The starting design is an 80-residue minibinder whose three helices lie against a largely helical surface of the transcription and mRNA export factor ENY2.

Target: MTAQREEVRRRLNDLLTRTGERDKIRAKVEESLKKSNWEEKMKVCCREYIKEKGVDNVSIDDIIMGVTTAARNAVSKEIKAETLQRLTLFMEKHNIDVE

Starting design: MSKKKKKKQKLAFKVLWSDDDDDDGDPFSLYKKYRKKAKKILKKLRKNGDDEELYDELIDALYKAIKYLVDLQMYLNFNQ

The predicted pose of the binder on its target:
Amino acid sequence: MTAQREEVRRRLNDLLTRTGERDKIRAKVEESLKKSNWEEKMKVCCREYIKEKGVDNVSIDDIIMGVTTAARNAVSKEIKAETLQRLTLFMEKHNIDVE
Amino acid sequence: MSKKKKKKQKLAFKVLWSDDDDDDGDPFSLYKKYRKKAKKILKKLRKNGDDEELYDELIDALYKAIKYLVDLQMYLNFNQ
């Protein structure tokens, strides 16, 4: 089981890299986040957190924790579902099966 | 539902975020990289006072750390 799963993982990784599919999927996710203005929204959240607490009173971990909930909620379910569908179809096309 | 489909999706999503043999490209490694960078910039800001360029660099590093942490959390929370 573990050896079989590792062989499937290695094969999938190689195919995603050689075909350029990994880069295409990552680019599509990035494009979708840009359309939603996600980057600027997260940066504004970070700025507001630091402004409220003060540079001398804030920790990097606190900022990340405080903003991540908002950041996660801003990523649409559709982007997640589309990405997984593309990966699943890619695996089917190349006869990659996970069990 | 499909336990098999769920396992397949988990593997595919994990592999999507893995770059070959090098850990430098995965979301957790990138998150740690930018978290560490943000800590260094914050220290500089505290020592040097107001520096708008350092502040912008801090915000950019924080954004990237958060971006890669969200990517990792999507992977870990896919089971919902």

Binder helix 1 sets Ala12, Val15 and Leu16 against target Leu12, Ile25 and Leu87. Helix 2 covers target Ile60, and helix 3 runs from target Ile50 past Trp38 to Arg72. Below, residues belong to the binder unless marked as the target's, and the incumbent is the best design so far. Every structure and every effect on binding is computed from a modelled interface, not measured.

## Step 1: positions 38, 58 and 69

With tyrosine in place of Ala38 and isoleucine in place of both Leu58 and Leu69, the predicted hold on the target is far looser. Ile58 loses target Ile50, and Ile69 only grazes target Thr68. Tyr38 still meets target Ile60, but Lys39 and Leu42 no longer do. The ring may crowd its neighbours, though the three effects cannot be separated.

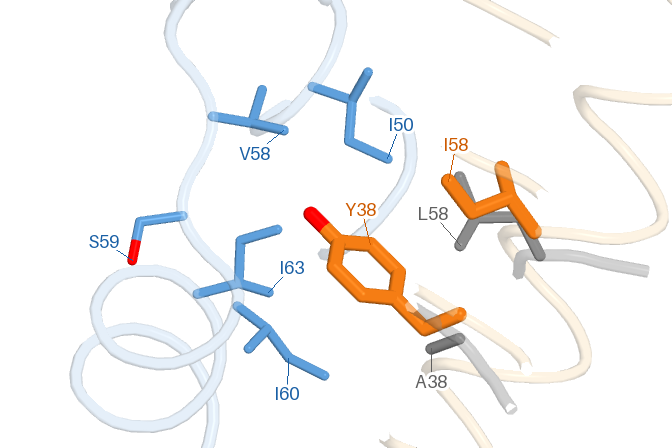
Tyr38 and Ile58 near target Ile50 and Ile60, with old side chains gray, new ones orange and target residues blue. These views use one predicted model apiece and draw its polar contacts as dashes; the text goes by what most predictions agree on, which may be fewer bonds.

## Step 2: position 25

Given aspartate in place of Gly25, the complex is expected to be as stable as before. Neither loop residue makes lasting contact with the target, and the starting design stays.

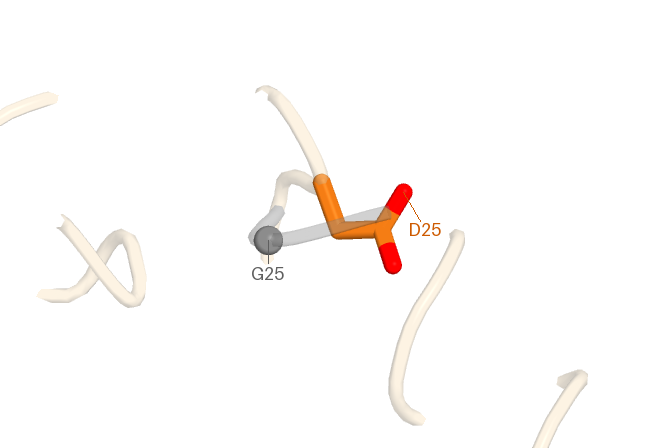
Aspartate in place of Gly25, with the old binder overlaid on the new pose.

## Step 3: positions 9, 19 and 65

Serine in place of Gln9, proline in place of Asp19 and glycine in place of Ala65 leave predicted binding on par with the incumbent. Ser9 still touches target Leu84. Pro19 gives up a salt bridge to target Arg26, which suggests that this pairing is dispensable.

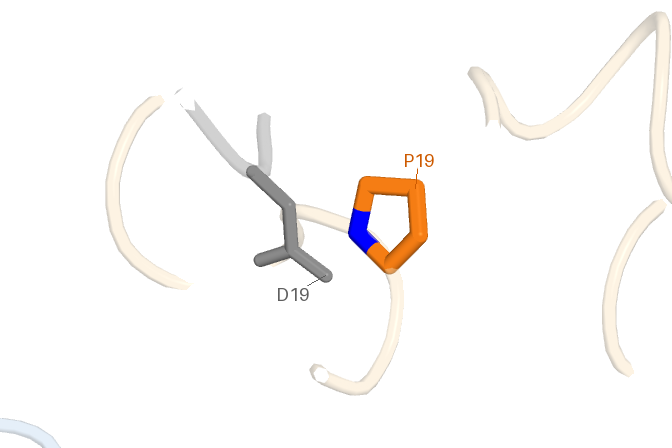
Proline in place of Asp19, with the two binders overlaid.

## Step 4: positions 60, 63 and 78

Serine in place of Asp60, leucine in place of Tyr63 and methionine in place of Phe78 amount to a predicted setback. Ser60 sheds a repulsion with target Glu39 but also a salt bridge to target Lys43. Leu63 misses target Trp38, and Met78 moves from target Leu84 to Lys80. Any of these losses could contribute.

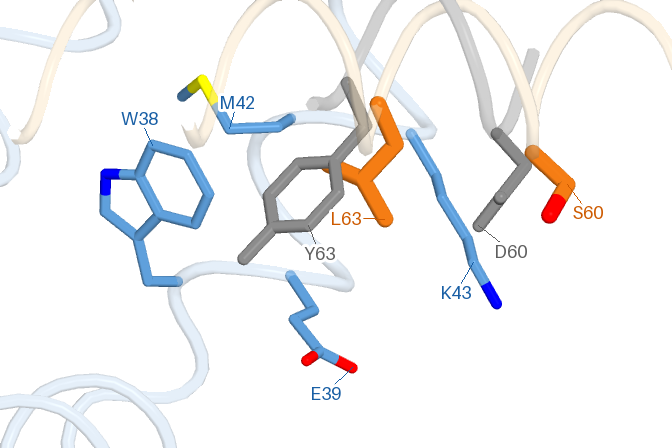
Leu63 and Ser60 beside target Trp38, Glu39, Met42 and Lys43.

## Step 5: positions 11, 67 and 70

With methionine in place of Leu11, tyrosine in place of Lys67 and leucine in place of Val70, computed affinity is retained. Met11 loses target Val8 and Val98. Tyr67 trades target Trp38 for a hydrogen bond to target Glu30, while Leu70 picks up the tryptophan, so gains and losses may cancel.

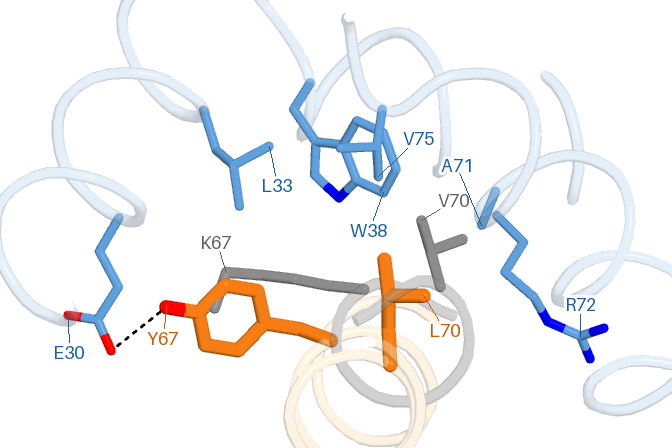
Leu70 and Tyr67 near target Glu30, Trp38 and Ala71, with the binders overlaid.

## Step 6: positions 3, 19 and 73

With glutamate in place of Lys3, asparagine in place of Asp19 and threonine in place of Gln73, the modelled hold is firmer. Thr73 keeps the hydrogen bond to target Arg72 and now also packs against it. Glu3 makes no contact, and Asn19 forfeits the bridge to target Arg26. Helix 1 gains nonpolar contacts with target Val29, Leu87 and Met91. The added packing may explain the gain, and all three substitutions carry forward.

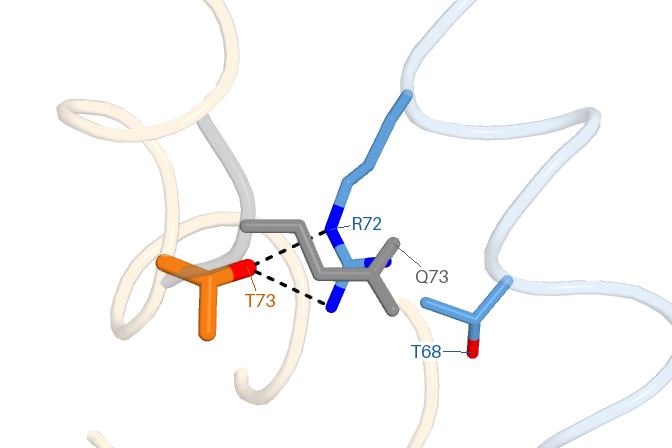
Threonine in place of Gln73, beside target Thr68 and Arg72.

## Step 7: positions 22, 35 and 57

If the binder acquires glycine in place of Asp22, lysine in place of Arg35 and glutamine in place of Glu57, the complex is predicted to be equally stable. Lys35 preserves both the salt bridge to target Asp61 and the packing against target Ile64. The other two positions lie off the interface.

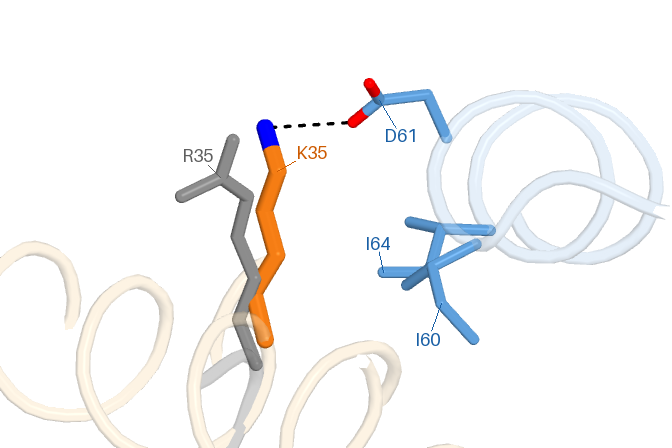
Lysine in place of Arg35, near target Ile60, Asp61 and Ile64.

## Step 8: position 7

Glutamate in place of Lys7 puts the binder level with the incumbent in modelled binding. Glu7 forms a new salt bridge to target Arg5, but such pairs compete with water, which may explain the lack of benefit.

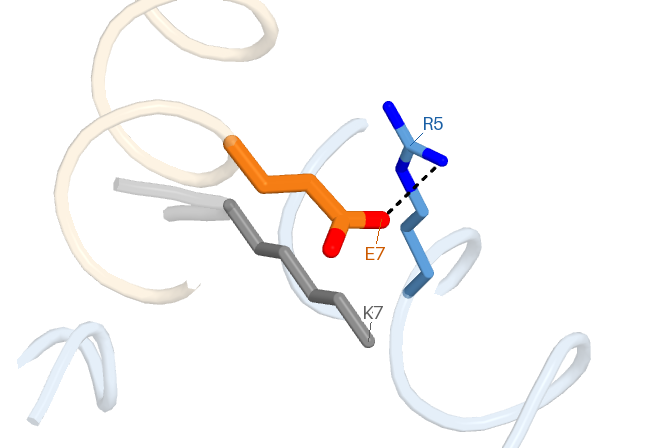
Glutamate in place of Lys7, beside target Arg5.

## Step 9: positions 15, 42 and 63

The prediction for tyrosine in place of Val15 and arginine in place of both Leu42 and Tyr63 is a setback. Tyr15 loses target Asn13 and a backbone hydrogen bond to target Arg22. Arg42 bonds to the backbone of target Val55, but Arg46 stops doing so. Arg63 pairs with target Glu39, yet leaves target Trp38 and Met42 and approaches the like charge of target Lys43. No single cause is isolated.

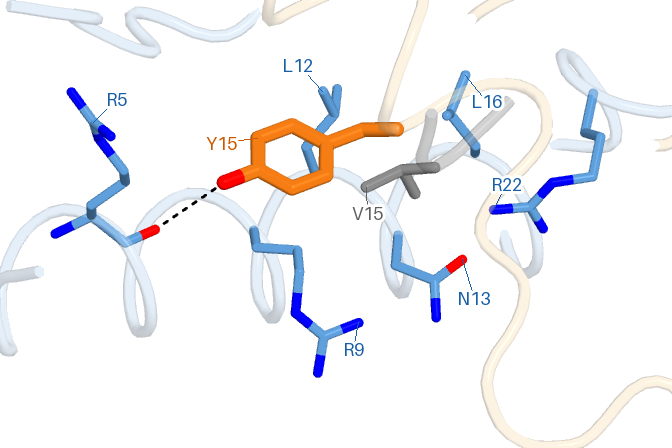
Tyrosine in place of Val15, among target Arg9, Leu12, Asn13 and Arg22.

## Step 10: position 11

With phenylalanine in place of Leu11, predicted affinity is unchanged. The ring keeps target Val8 and Arg9 and adds target Arg5, Leu12 and Val98, while Trp17 loses target Val29. A wider footprint need not make a better interface.

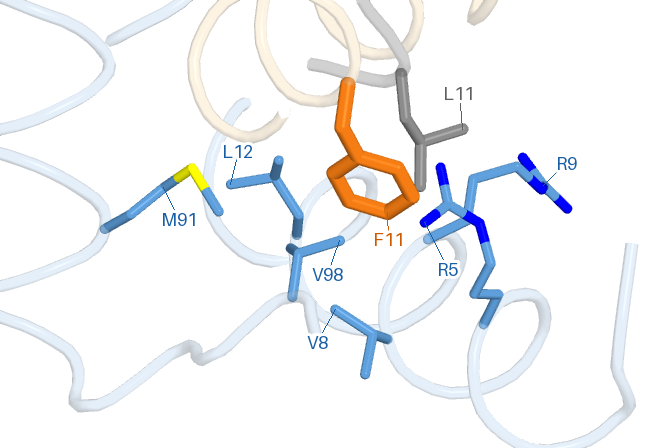
Phenylalanine in place of Leu11, among target Arg5, Val8, Leu12 and Val98.

## Step 11: position 71

Tyrosine in place of Asp71 gives a firmer predicted hold and is carried forward. The aspartate had no steady partner, and the ring only brushes target Glu30 and Leu33, while a few contacts elsewhere lapse. The contacts explain little, though removing a negative charge near target Glu30 may help.

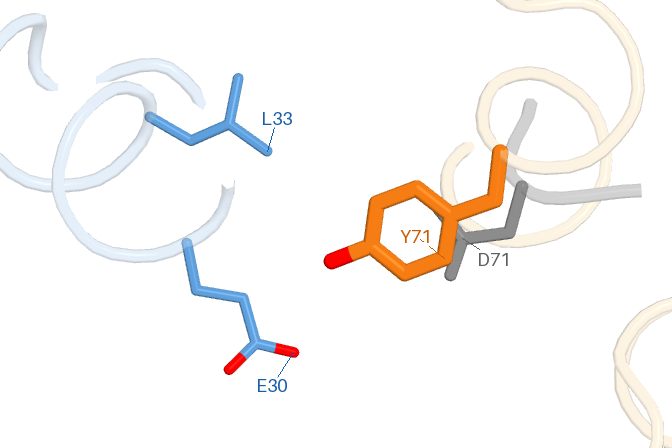
Tyrosine in place of Asp71, near target Glu30 and Leu33.

## Step 12: position 59

Given leucine in place of Ile59, the modelled complex is as stable as before. Both isomers rest against target Lys43, Cys46 and Arg47, and the incumbent stays.

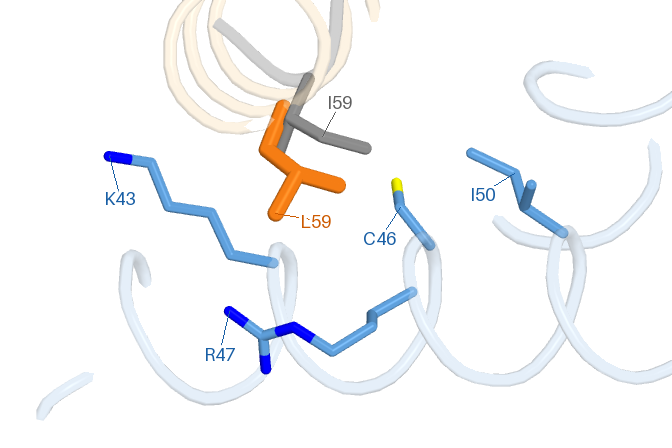
Leucine in place of Ile59, against target Lys43, Cys46 and Arg47.

## Step 13: positions 59, 63 and 76

Leucine in place of Ile59, alanine in place of Tyr63 and glutamate in place of Leu76 make the binder superior to the incumbent in predicted binding, and all three are kept. Ala63 merely skims the patch around target Trp38 that tyrosine covered, and Glu76 loses a faint contact with target Arg72. Elsewhere, Ala12, Val15 and Asn19 gain target Met91, Leu16 and Arg26, respectively, while some packing against target Ile64 and Thr68 disappears. Since Leu59 alone was neutral, the other substitutions probably matter, perhaps by letting the binder settle differently.

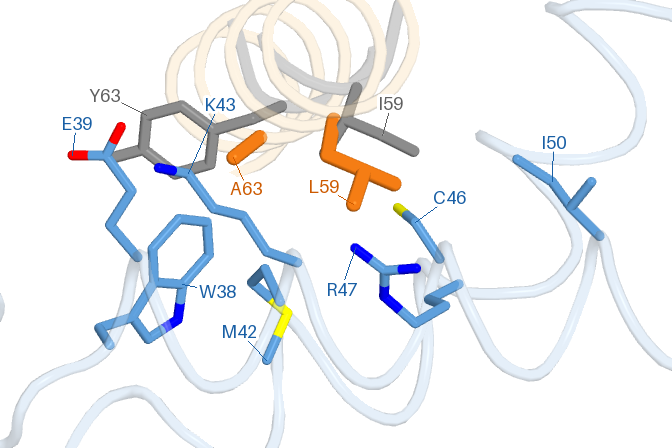
Leu59 and Ala63 near target Trp38, Met42, Lys43 and Cys46.

## Step 14: position 56

Glutamate in place of Asp56 is computed to be a neutral change. Either acid forms the salt bridge to target Arg47, so length seems unimportant here.

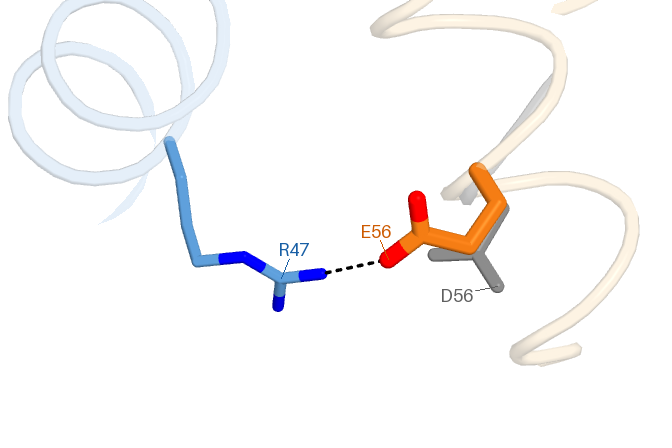
Glutamate in place of Asp56, beside target Arg47.

## Step 15: positions 11, 20 and 58

With glutamate in place of Leu11, tyrosine in place of Asp20 and phenylalanine in place of Leu58, predicted affinity is diminished. Glu11 abandons target Val8 and Arg9. Tyr20 loses a salt bridge to target Arg9 and a hydrogen bond to target Asn13. Phe58 packs more fully against target Ile50, Ile60 and Ile63, apparently without compensating.

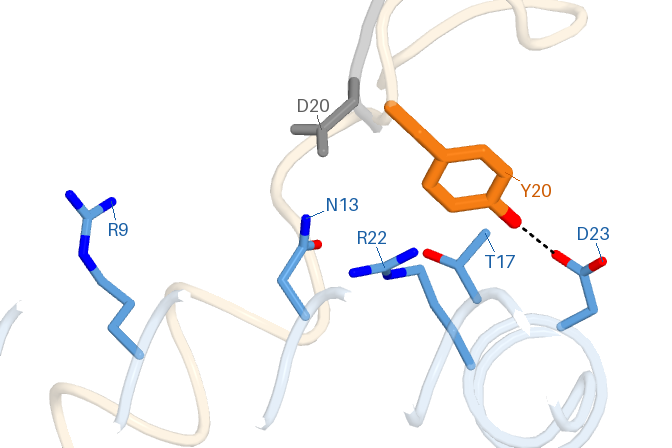
Tyrosine in place of Asp20, near target Arg9, Asn13 and Arg22.

## Step 16: positions 20, 22 and 25

With glycine in place of both Asp20 and Asp22 and aspartate in place of Gly25, the predicted hold is neither firmer nor looser. Positions 22 and 25 have little or no contact to lose. Gly20 also gives up the bridge to target Arg9, so that loss alone probably does not explain step 15.

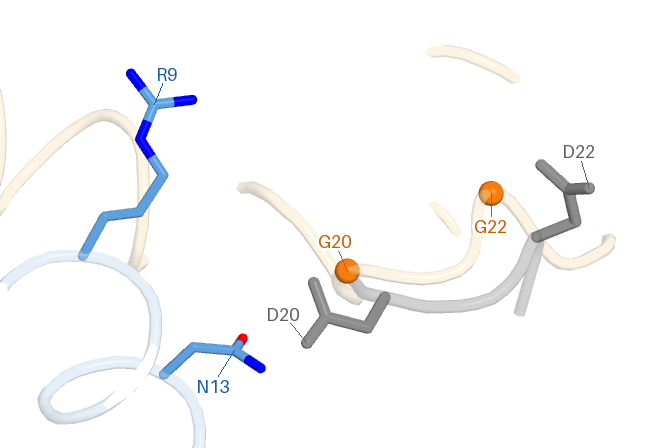
Glycines in place of Asp20 and Asp22, with target Arg9 and Asn13.

## Step 17: positions 70, 74 and 77

If the binder acquires glutamate in place of both Val70 and Asn77 and tyrosine in place of Met74, the complex is expected to be far less stable. Tyr74 gains packing on target Lys80, and Glu77 turns a hydrogen bond with it into a salt bridge. Glu70, however, sets a charge against nonpolar target Ala71 and Val75. Burying that charge is a plausible cause, though it is not tested alone.

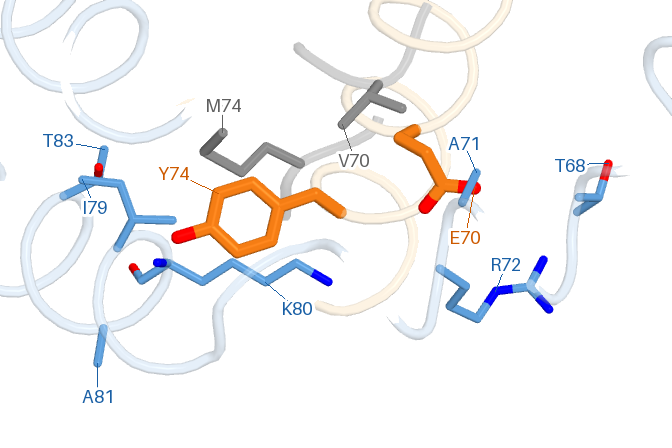
Glu70 and Tyr74 near target Ala71, Arg72 and Lys80.

## What the target asks of a binder

The best design comes from step 13 and is predicted to bind far better than the start. It carries Glu3, Asn19, Leu59, Ala63, Tyr71, Thr73 and Glu76.

Final design: MSEKKKKKQKLAFKVLWSNDDDDDGDPFSLYKKYRKKAKKILKKLRKNGDDEELYDELLDALAKAIKYLVYLTMYENFNQ

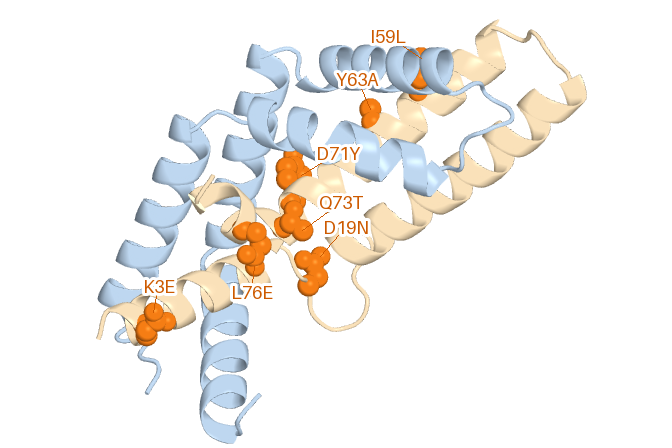
The final complex, with the target pale blue, the binder pale orange and substituted side chains as orange spheres.

The predictions favor nonpolar side chains along all three helices. Ala12, Phe13, Val15 and Leu16 cover the region around target Leu12 and Leu87, Ala38 and Leu42 meet target Ile60, and Leu59, Leu62, Ile66 and Val70 span target Cys46 to Ala71. Polar groups complete the interface, with Arg46 bonding to the target backbone, Thr73 to target Arg72 and Tyr71 to target Glu30. Only Tyr71 shows a benefit in isolation.

Position 63 fares best with alanine, although in company with other changes, and position 11 accepts several hydrophobic residues. Adding or removing peripheral salt bridges often makes little difference. On the evidence of grouped substitutions, the predictions disfavor large rings at 15 and 38, isoleucine at 58 and 69, and charges at the packing positions 11, 42 and 70.